A binder for this site on the ArsR family transcriptional regulator from Phenylobacterium has to meet several kinds of chemistry at once. Exposed leucine and valine side chains lie among histidine, asparagine and charged residues, spread over strands, loops and a helix. Covering the nonpolar groups can be favorable, but burying their polar neighbors without a partner carries a cost.

The target sequence, possibly one domain of the protein, is: MQQILSDERRLAILRCLWKSPGHCANEEVLGKYLRQVALYGGCDATRSALDHLDRVGAVHTRMHLSLMVAELTRRGADAAEGCTELEGVPKVGADCPY

The starting design, a 65-residue minibinder, is: SKSLEEQIEEVISVLKEFKMYQFYARFVDNEGYEIEFEVDSDGILNVYRDGELIREIKIDYDEEN

None of these binders has been made or assayed, and every structure and effect on binding is a prediction. Each round makes one mutation in the template, the best design so far. At the start, the binder's first helix faces target His64 and Leu65, the following loop runs past target Pro21 and Cys24, and the first strand forms a backbone hydrogen bond to target Asn26.

The first round tries Tyr21Leu, and predicted affinity decreases. Binder Tyr21, in the loop, rests against target Pro21, whereas the leucine variant has no reliably modelled binding position. Aromatic faces stack well on proline rings, and a branched aliphatic side chain is probably a poor substitute.

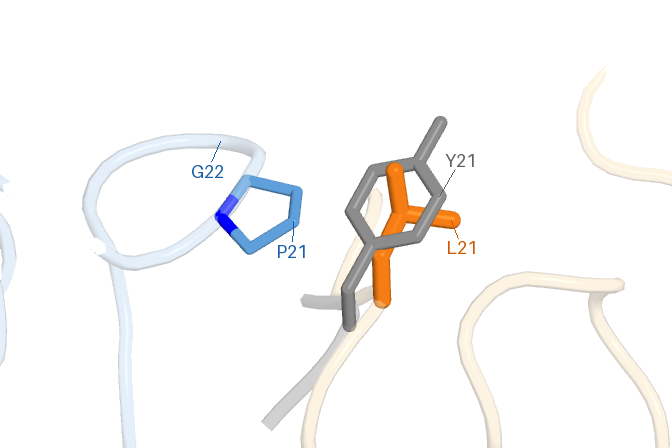
Tyr21Leu beside target Pro21 and Gly22, with the old side chain in gray, the new one in orange and target residues in blue. Dashes in these pictures mark polar contacts in a single prediction; the text goes by what most predictions agree on, which may be fewer bonds.

With Lys19Leu, in the same loop, the design ranks far lower. Binder Lys19 only grazes target Pro21 and Gly22, yet without it the model cannot settle on a complex. Such light contact does not explain so large an effect.

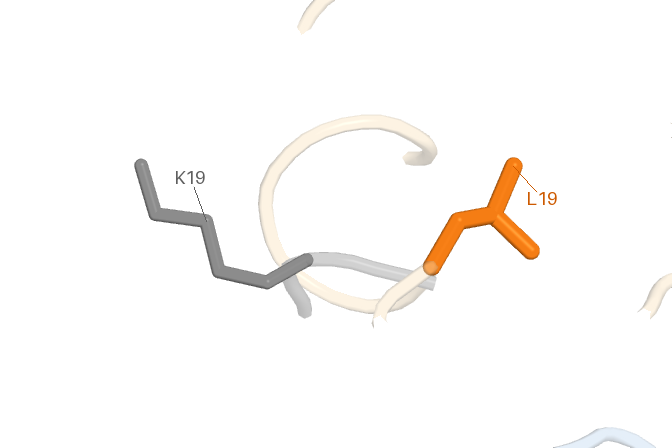
Lys19Leu overlaid on the template's pose, with no target residue near enough to draw.

Phe23Asn is expected to be a much weaker binder. From the first strand, binder Phe23 lies against target Asn26 and Leu65, and the variant docks with no certainty. A small polar amide presumably cannot replace the broad nonpolar surface that the ring offers the leucine.

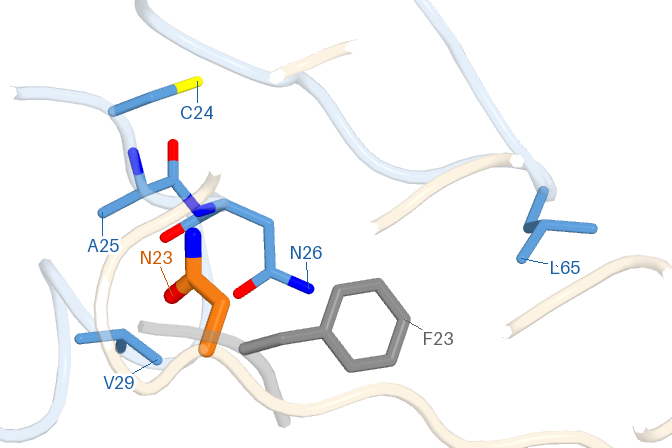
Phe23Asn overlaid on the template's pose, near target Asn26, Val29 and Leu65.

Phe18Gly makes the design less likely to bind, by the model. Binder Phe18, at the end of the first helix, covers target Cys24, Arg62 and His64; with glycine, the docking becomes uncertain. Removing the side chain gives up that coverage and may also loosen the helix.

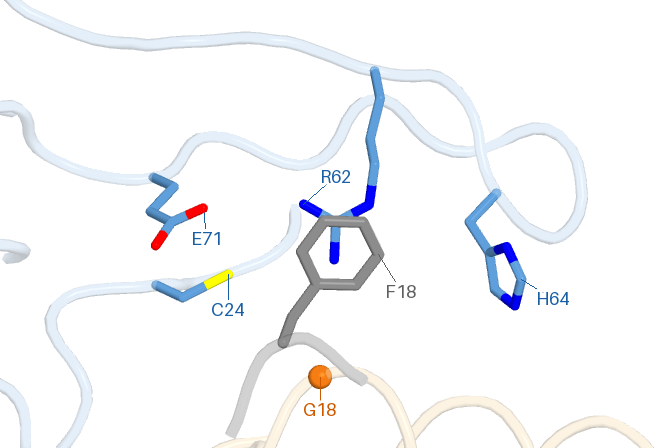
Phe18Gly with target Cys24, Arg62, His64 and Glu71.

After Glu17Asp, predicted affinity is essentially unchanged. Binder Glu17, on the helix, brushes target His64, while the shorter aspartate makes no persistent contact, and binder Met20 loses touch with target Asn26. Neither contact seems to matter much, and the negative charge is preserved. The template keeps glutamate.

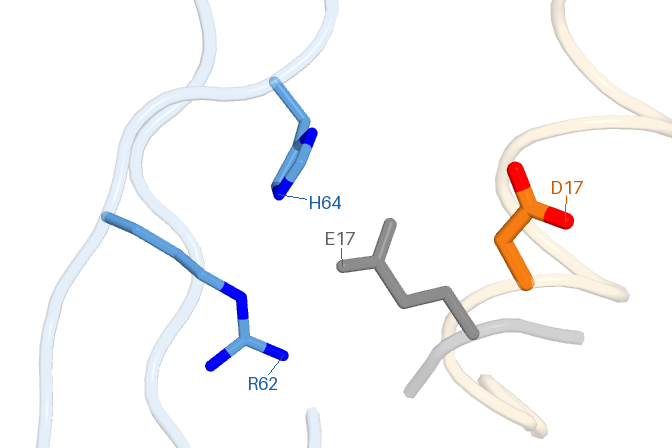
Glu17Asp near target Arg62 and His64.

The next round brings Glu10Val, which ranks lower. Binder Glu10 leans on target Leu65 from the helix, but the valine variant yields no dependable complex. Valine might seem a natural partner for leucine; its shorter reach or its poorer fit to helical backbones may count against it.

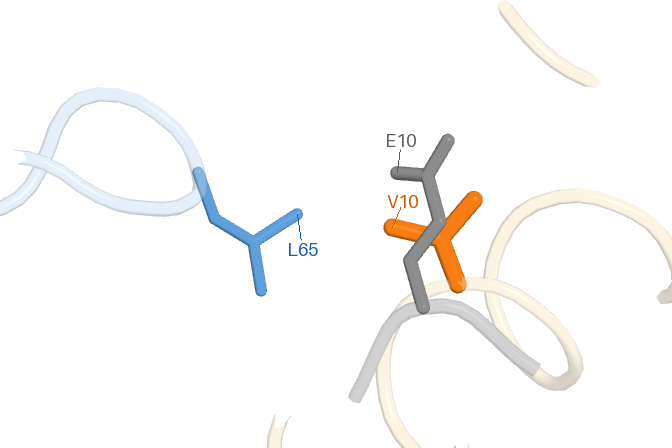
Glu10Val beside target Leu65.

When Glu17Lys is tried, predicted affinity decreases sharply. The faint contact with target His64 gives way to an unresolved binding mode. Since aspartate is tolerated here, charge is the likelier cause: lysine would put a positive group near target Arg62.

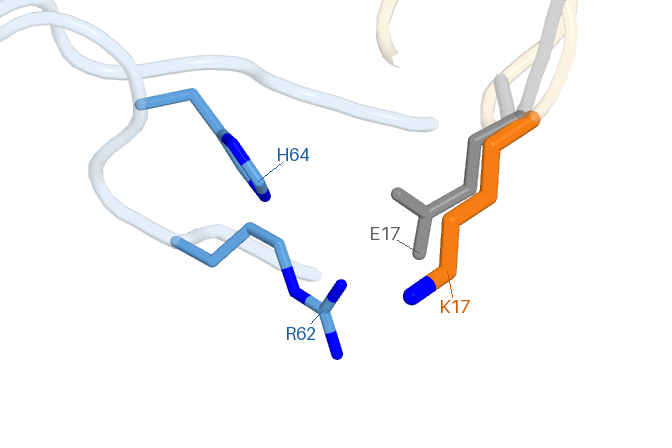
Glu17Lys overlaid on the template's pose, near target Arg62 and His64.

Lys19Glu is much less likely to bind, by the model. As with leucine, the light contact with target Pro21 and Gly22 is replaced by no clear docking at all. Both mutations remove a positive charge, which may matter to the binder's loop or to longer-range attraction, though the contacts do not settle this.

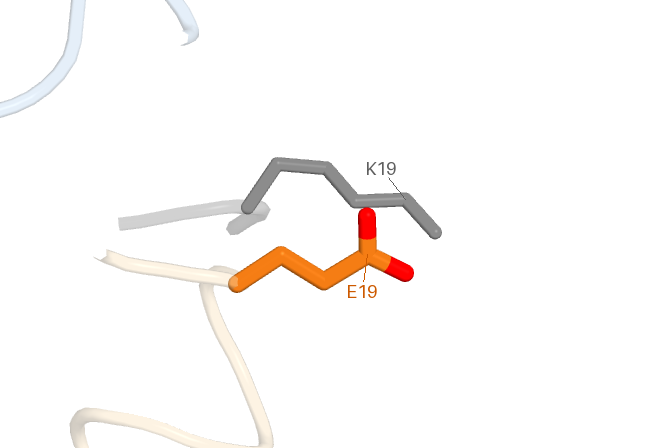
Lys19Glu, with no target residue within drawing range.

Val11Thr gives a large increase in predicted affinity and becomes the template. Binder Val11, on the helix, only skims target Leu65, whereas Thr11 forms a hydrogen bond to target His64. Threonine is nearly the shape of valine, with a hydroxyl in place of one methyl, so it can plausibly give the imidazole a partner without demanding more room.

The surrounding contacts shift too. Binder Phe18 trades target His64 for Glu71, binder Phe23 gains target His64, and binder Phe37 reaches target Leu65. Binder Glu10 leaves target Leu65, and binder Gln22 leaves target Ser20. The benefit may come from this resettling as well as from the hydrogen bond.

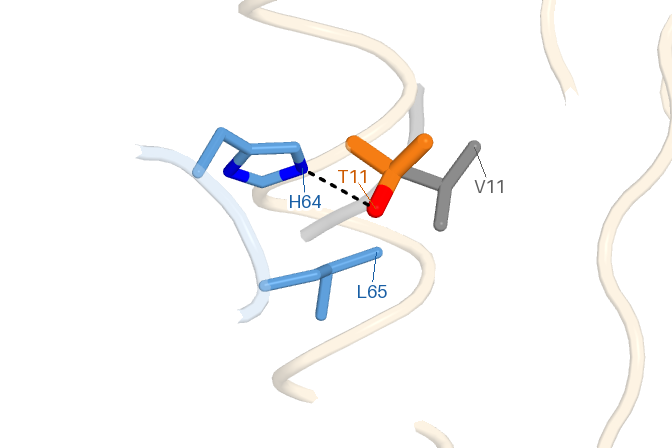
Val11Thr with target His64 and Leu65.

On this template, Gln22Lys is expected to be a weaker binder. Both side chains lie against target Val29 from the binder's loop, so the contacts offer no explanation, although a charge beside a nonpolar residue may be unfavorable.

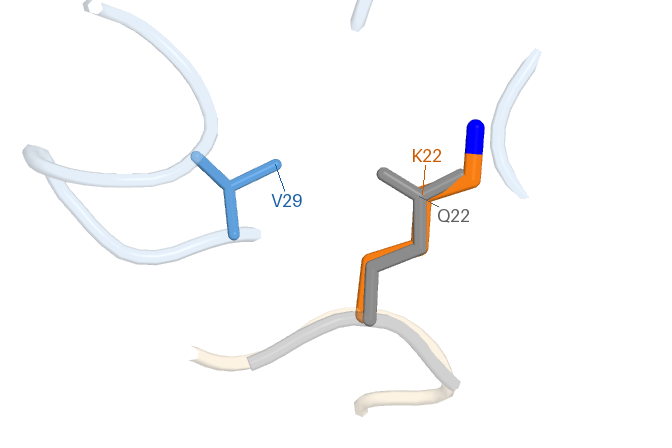
Gln22Lys beside target Val29.

Phe23Ser ranks far below the template. The binder's ring now spans target Asn26, His64 and Leu65, and with serine the model finds no trustworthy arrangement. Like asparagine, serine probably leaves too much of this space unfilled.

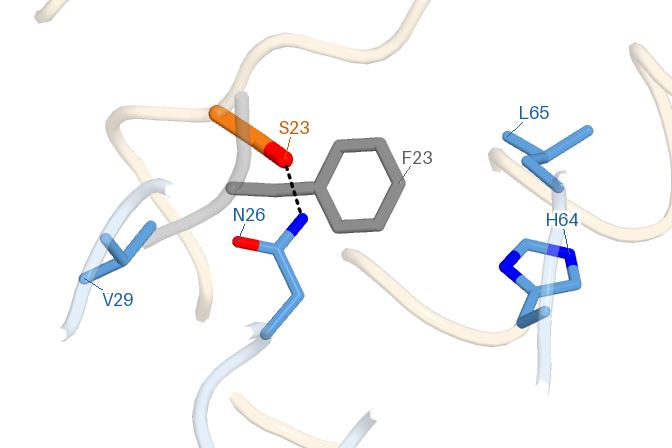
Phe23Ser among target Asn26, Val29, His64 and Leu65.

With Thr11Tyr, predicted affinity decreases steeply. The hydrogen bond from binder Thr11 to target His64 gives way to an ill-defined complex. Tyrosine also has a hydroxyl, but carries it on a bulky ring much farther from the backbone, which suggests that the position needs compactness along with polarity.

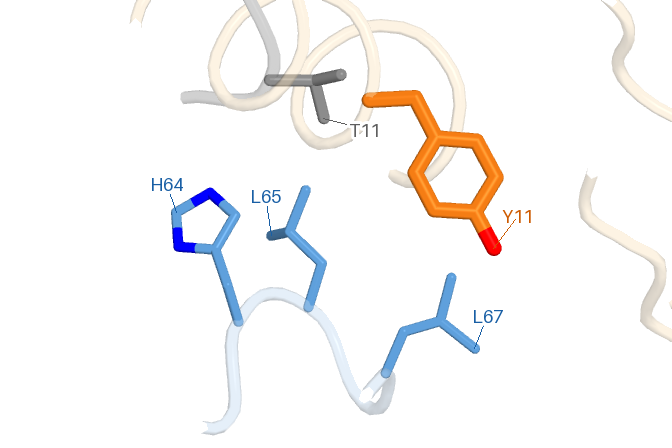
Thr11Tyr near target His64, Leu65 and Leu67.

Lys19Leu, now tried with Thr11 present, is again expected to be a much weaker binder. Binder Lys19 just reaches target Gly22, and the variant once more lacks a well-defined position. The dependence on lysine persists, still unexplained by direct contact.

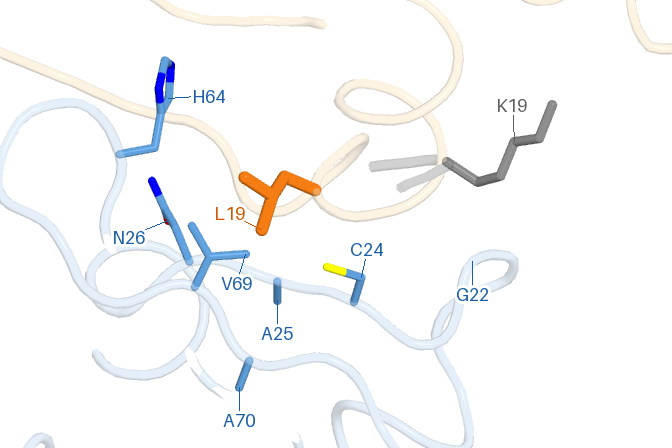
Lys19Leu overlaid on the template's pose, with target residues including Gly22, Cys24, Asn26 and His64.

Tyr24Ile ranks about level with the template, which keeps its tyrosine. Either residue, on the binder's first strand, makes the backbone hydrogen bond to target Asn26 and touches target Glu28. Isoleucine adds contact with target Val29, and binder Arg26 forms a salt bridge with target Glu28, while binder Met20 loses target Asn26. The essential interaction here appears to belong to the backbone, leaving some freedom in the side chain.

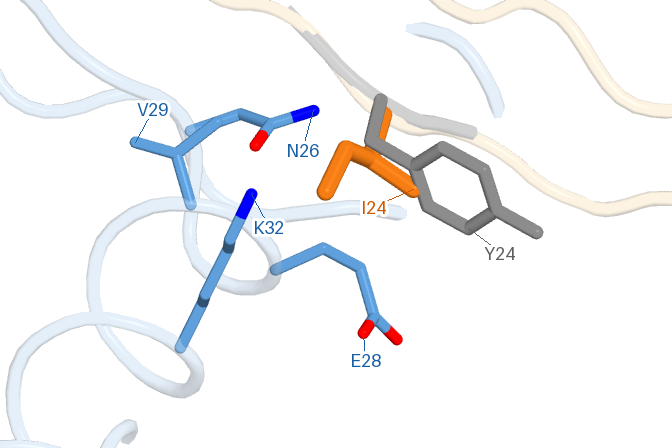
Tyr24Ile with target Asn26, Glu28, Val29 and Lys32.

Phe23Thr leaves the design far less likely to bind, by the model. The ring's contacts with target Asn26, His64 and Leu65 are replaced by no convincing complex. Threonine suits strands, but like asparagine and serine it is both smaller and more polar than phenylalanine, so these rounds cannot separate size from polarity.

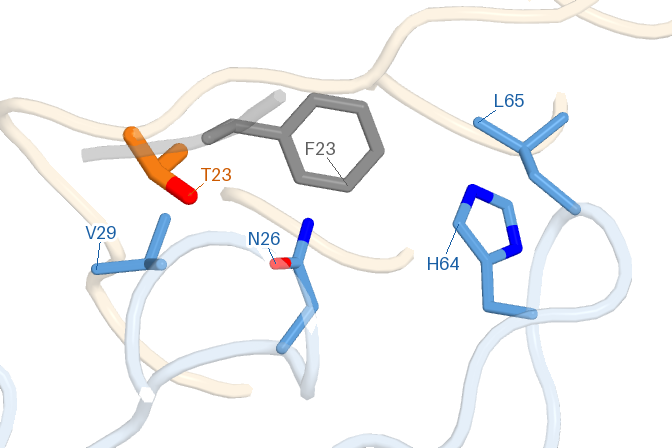
Phe23Thr among target Asn26, Val29, His64 and Leu65.

For Phe37Trp, on the second strand, predicted affinity decreases. Both rings touch target Leu65. Binder Tyr24 picks up target Lys32, but binder Val14 loses target His64 and binder Met20 loses target Asn26. The larger indole may push the neighboring helix slightly out of place.

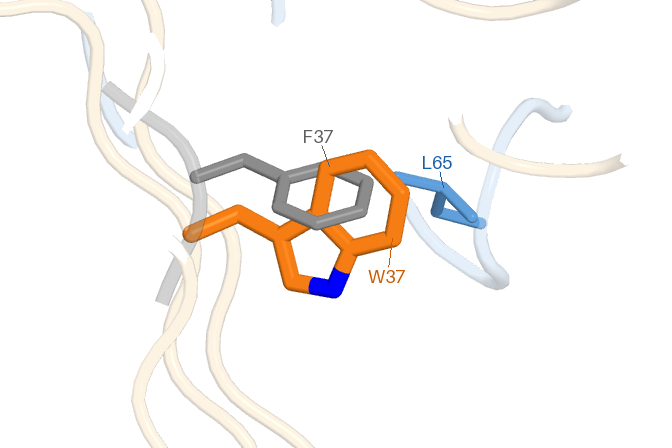
Phe37Trp beside target Leu65.

Gln22Asn ranks lower. Binder Asn22 retains the contact with target Val29 and adds contact with target Ala25, a hydrogen bond to target Ser20 and a backbone hydrogen bond with target Asn26. Binder Glu17 also gains a salt bridge to target Arg62, while binder Met20 loses target Asn26. These contacts do not account for the result, a reminder that added polar bonds need not repay the cost of shedding water.

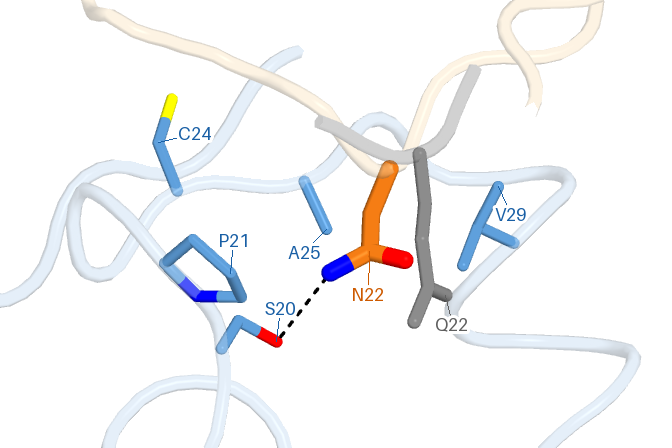
Gln22Asn near target Ser20, Ala25 and Val29.

With Glu64Pro, predicted affinity increases, and the mutation joins Thr11 in the template. Neither residue, in the binder's C-terminal tail, makes lasting contact with the target. Any benefit is presumably indirect, perhaps from stiffening the tail or removing a negative charge.

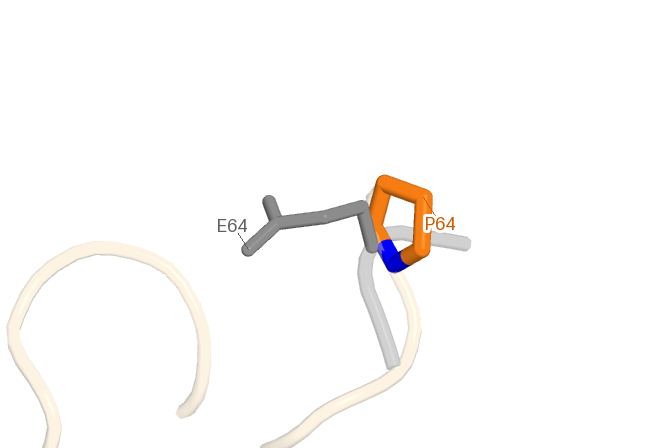
Glu64Pro, with no target residue close enough to appear.

Val14Leu is expected to be a stronger binder and is carried forward. Valine and leucine both meet target His64 from the binder's helix, and binder Met20 gives up its contact with target Val69. No new partner explains the gain, but leucine reaches farther and favors helices more, so it may sit more snugly against the imidazole.

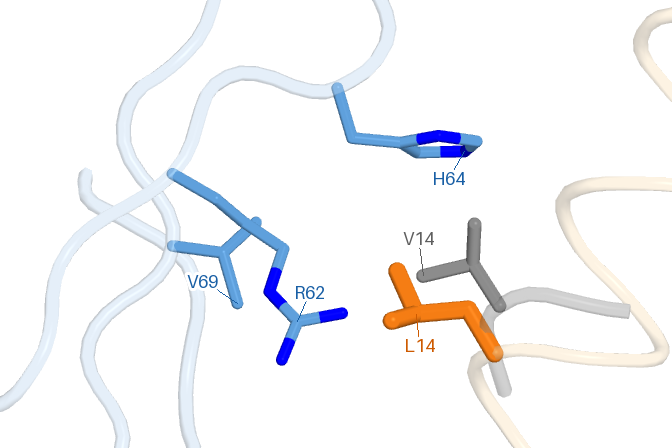
Val14Leu with target Arg62, His64 and Val69.

The best design overall combines Val11Thr, Val14Leu and Glu64Pro. It ranks far above the start, and its interface is predicted with confidence.

Its sequence is: SKSLEEQIEETISLLKEFKMYQFYARFVDNEGYEIEFEVDSDGILNVYRDGELIREIKIDYDEPN

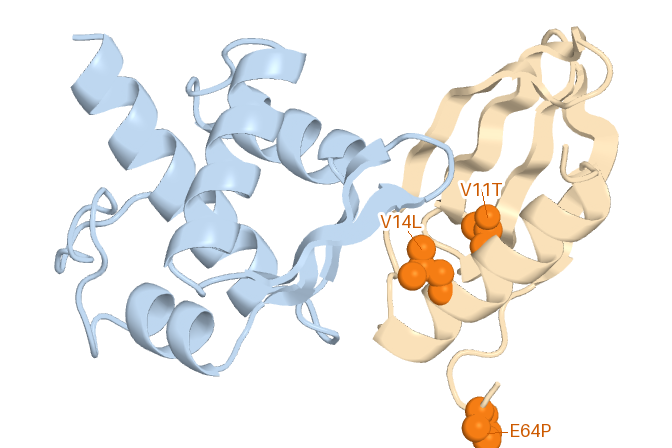
The whole final complex, with the target in pale blue, the binder in pale orange and the side chains that differ from the start as orange spheres.

The predictions favor a binder that surrounds target His64 and Leu65. The histidine is best served by a compact hydrogen-bonding side chain, binder Thr11, together with nonpolar cover from binder Leu14 and Phe23. Target Leu65 sits among binder Gln7, Phe23, Ala25, Phe27 and Phe37. Aromatic rings are also favored at binder position 18, against target Cys24 and Glu71, and at position 21, against target Pro21. Position 24 supplies a backbone hydrogen bond to target Asn26 and accepts tyrosine or isoleucine. The model prefers to keep binder Lys19, Gln22 and an acidic residue at 17, and favors proline at 64 for reasons the contacts do not reveal.

The changes to avoid, by the same predictions, are small polar residues at binder position 23, a bulky ring at 11, a positive charge at 17 and replacement of Lys19. Smaller penalties follow valine at 10, glycine at 18, leucine at 21, lysine or asparagine at 22, and tryptophan at 37.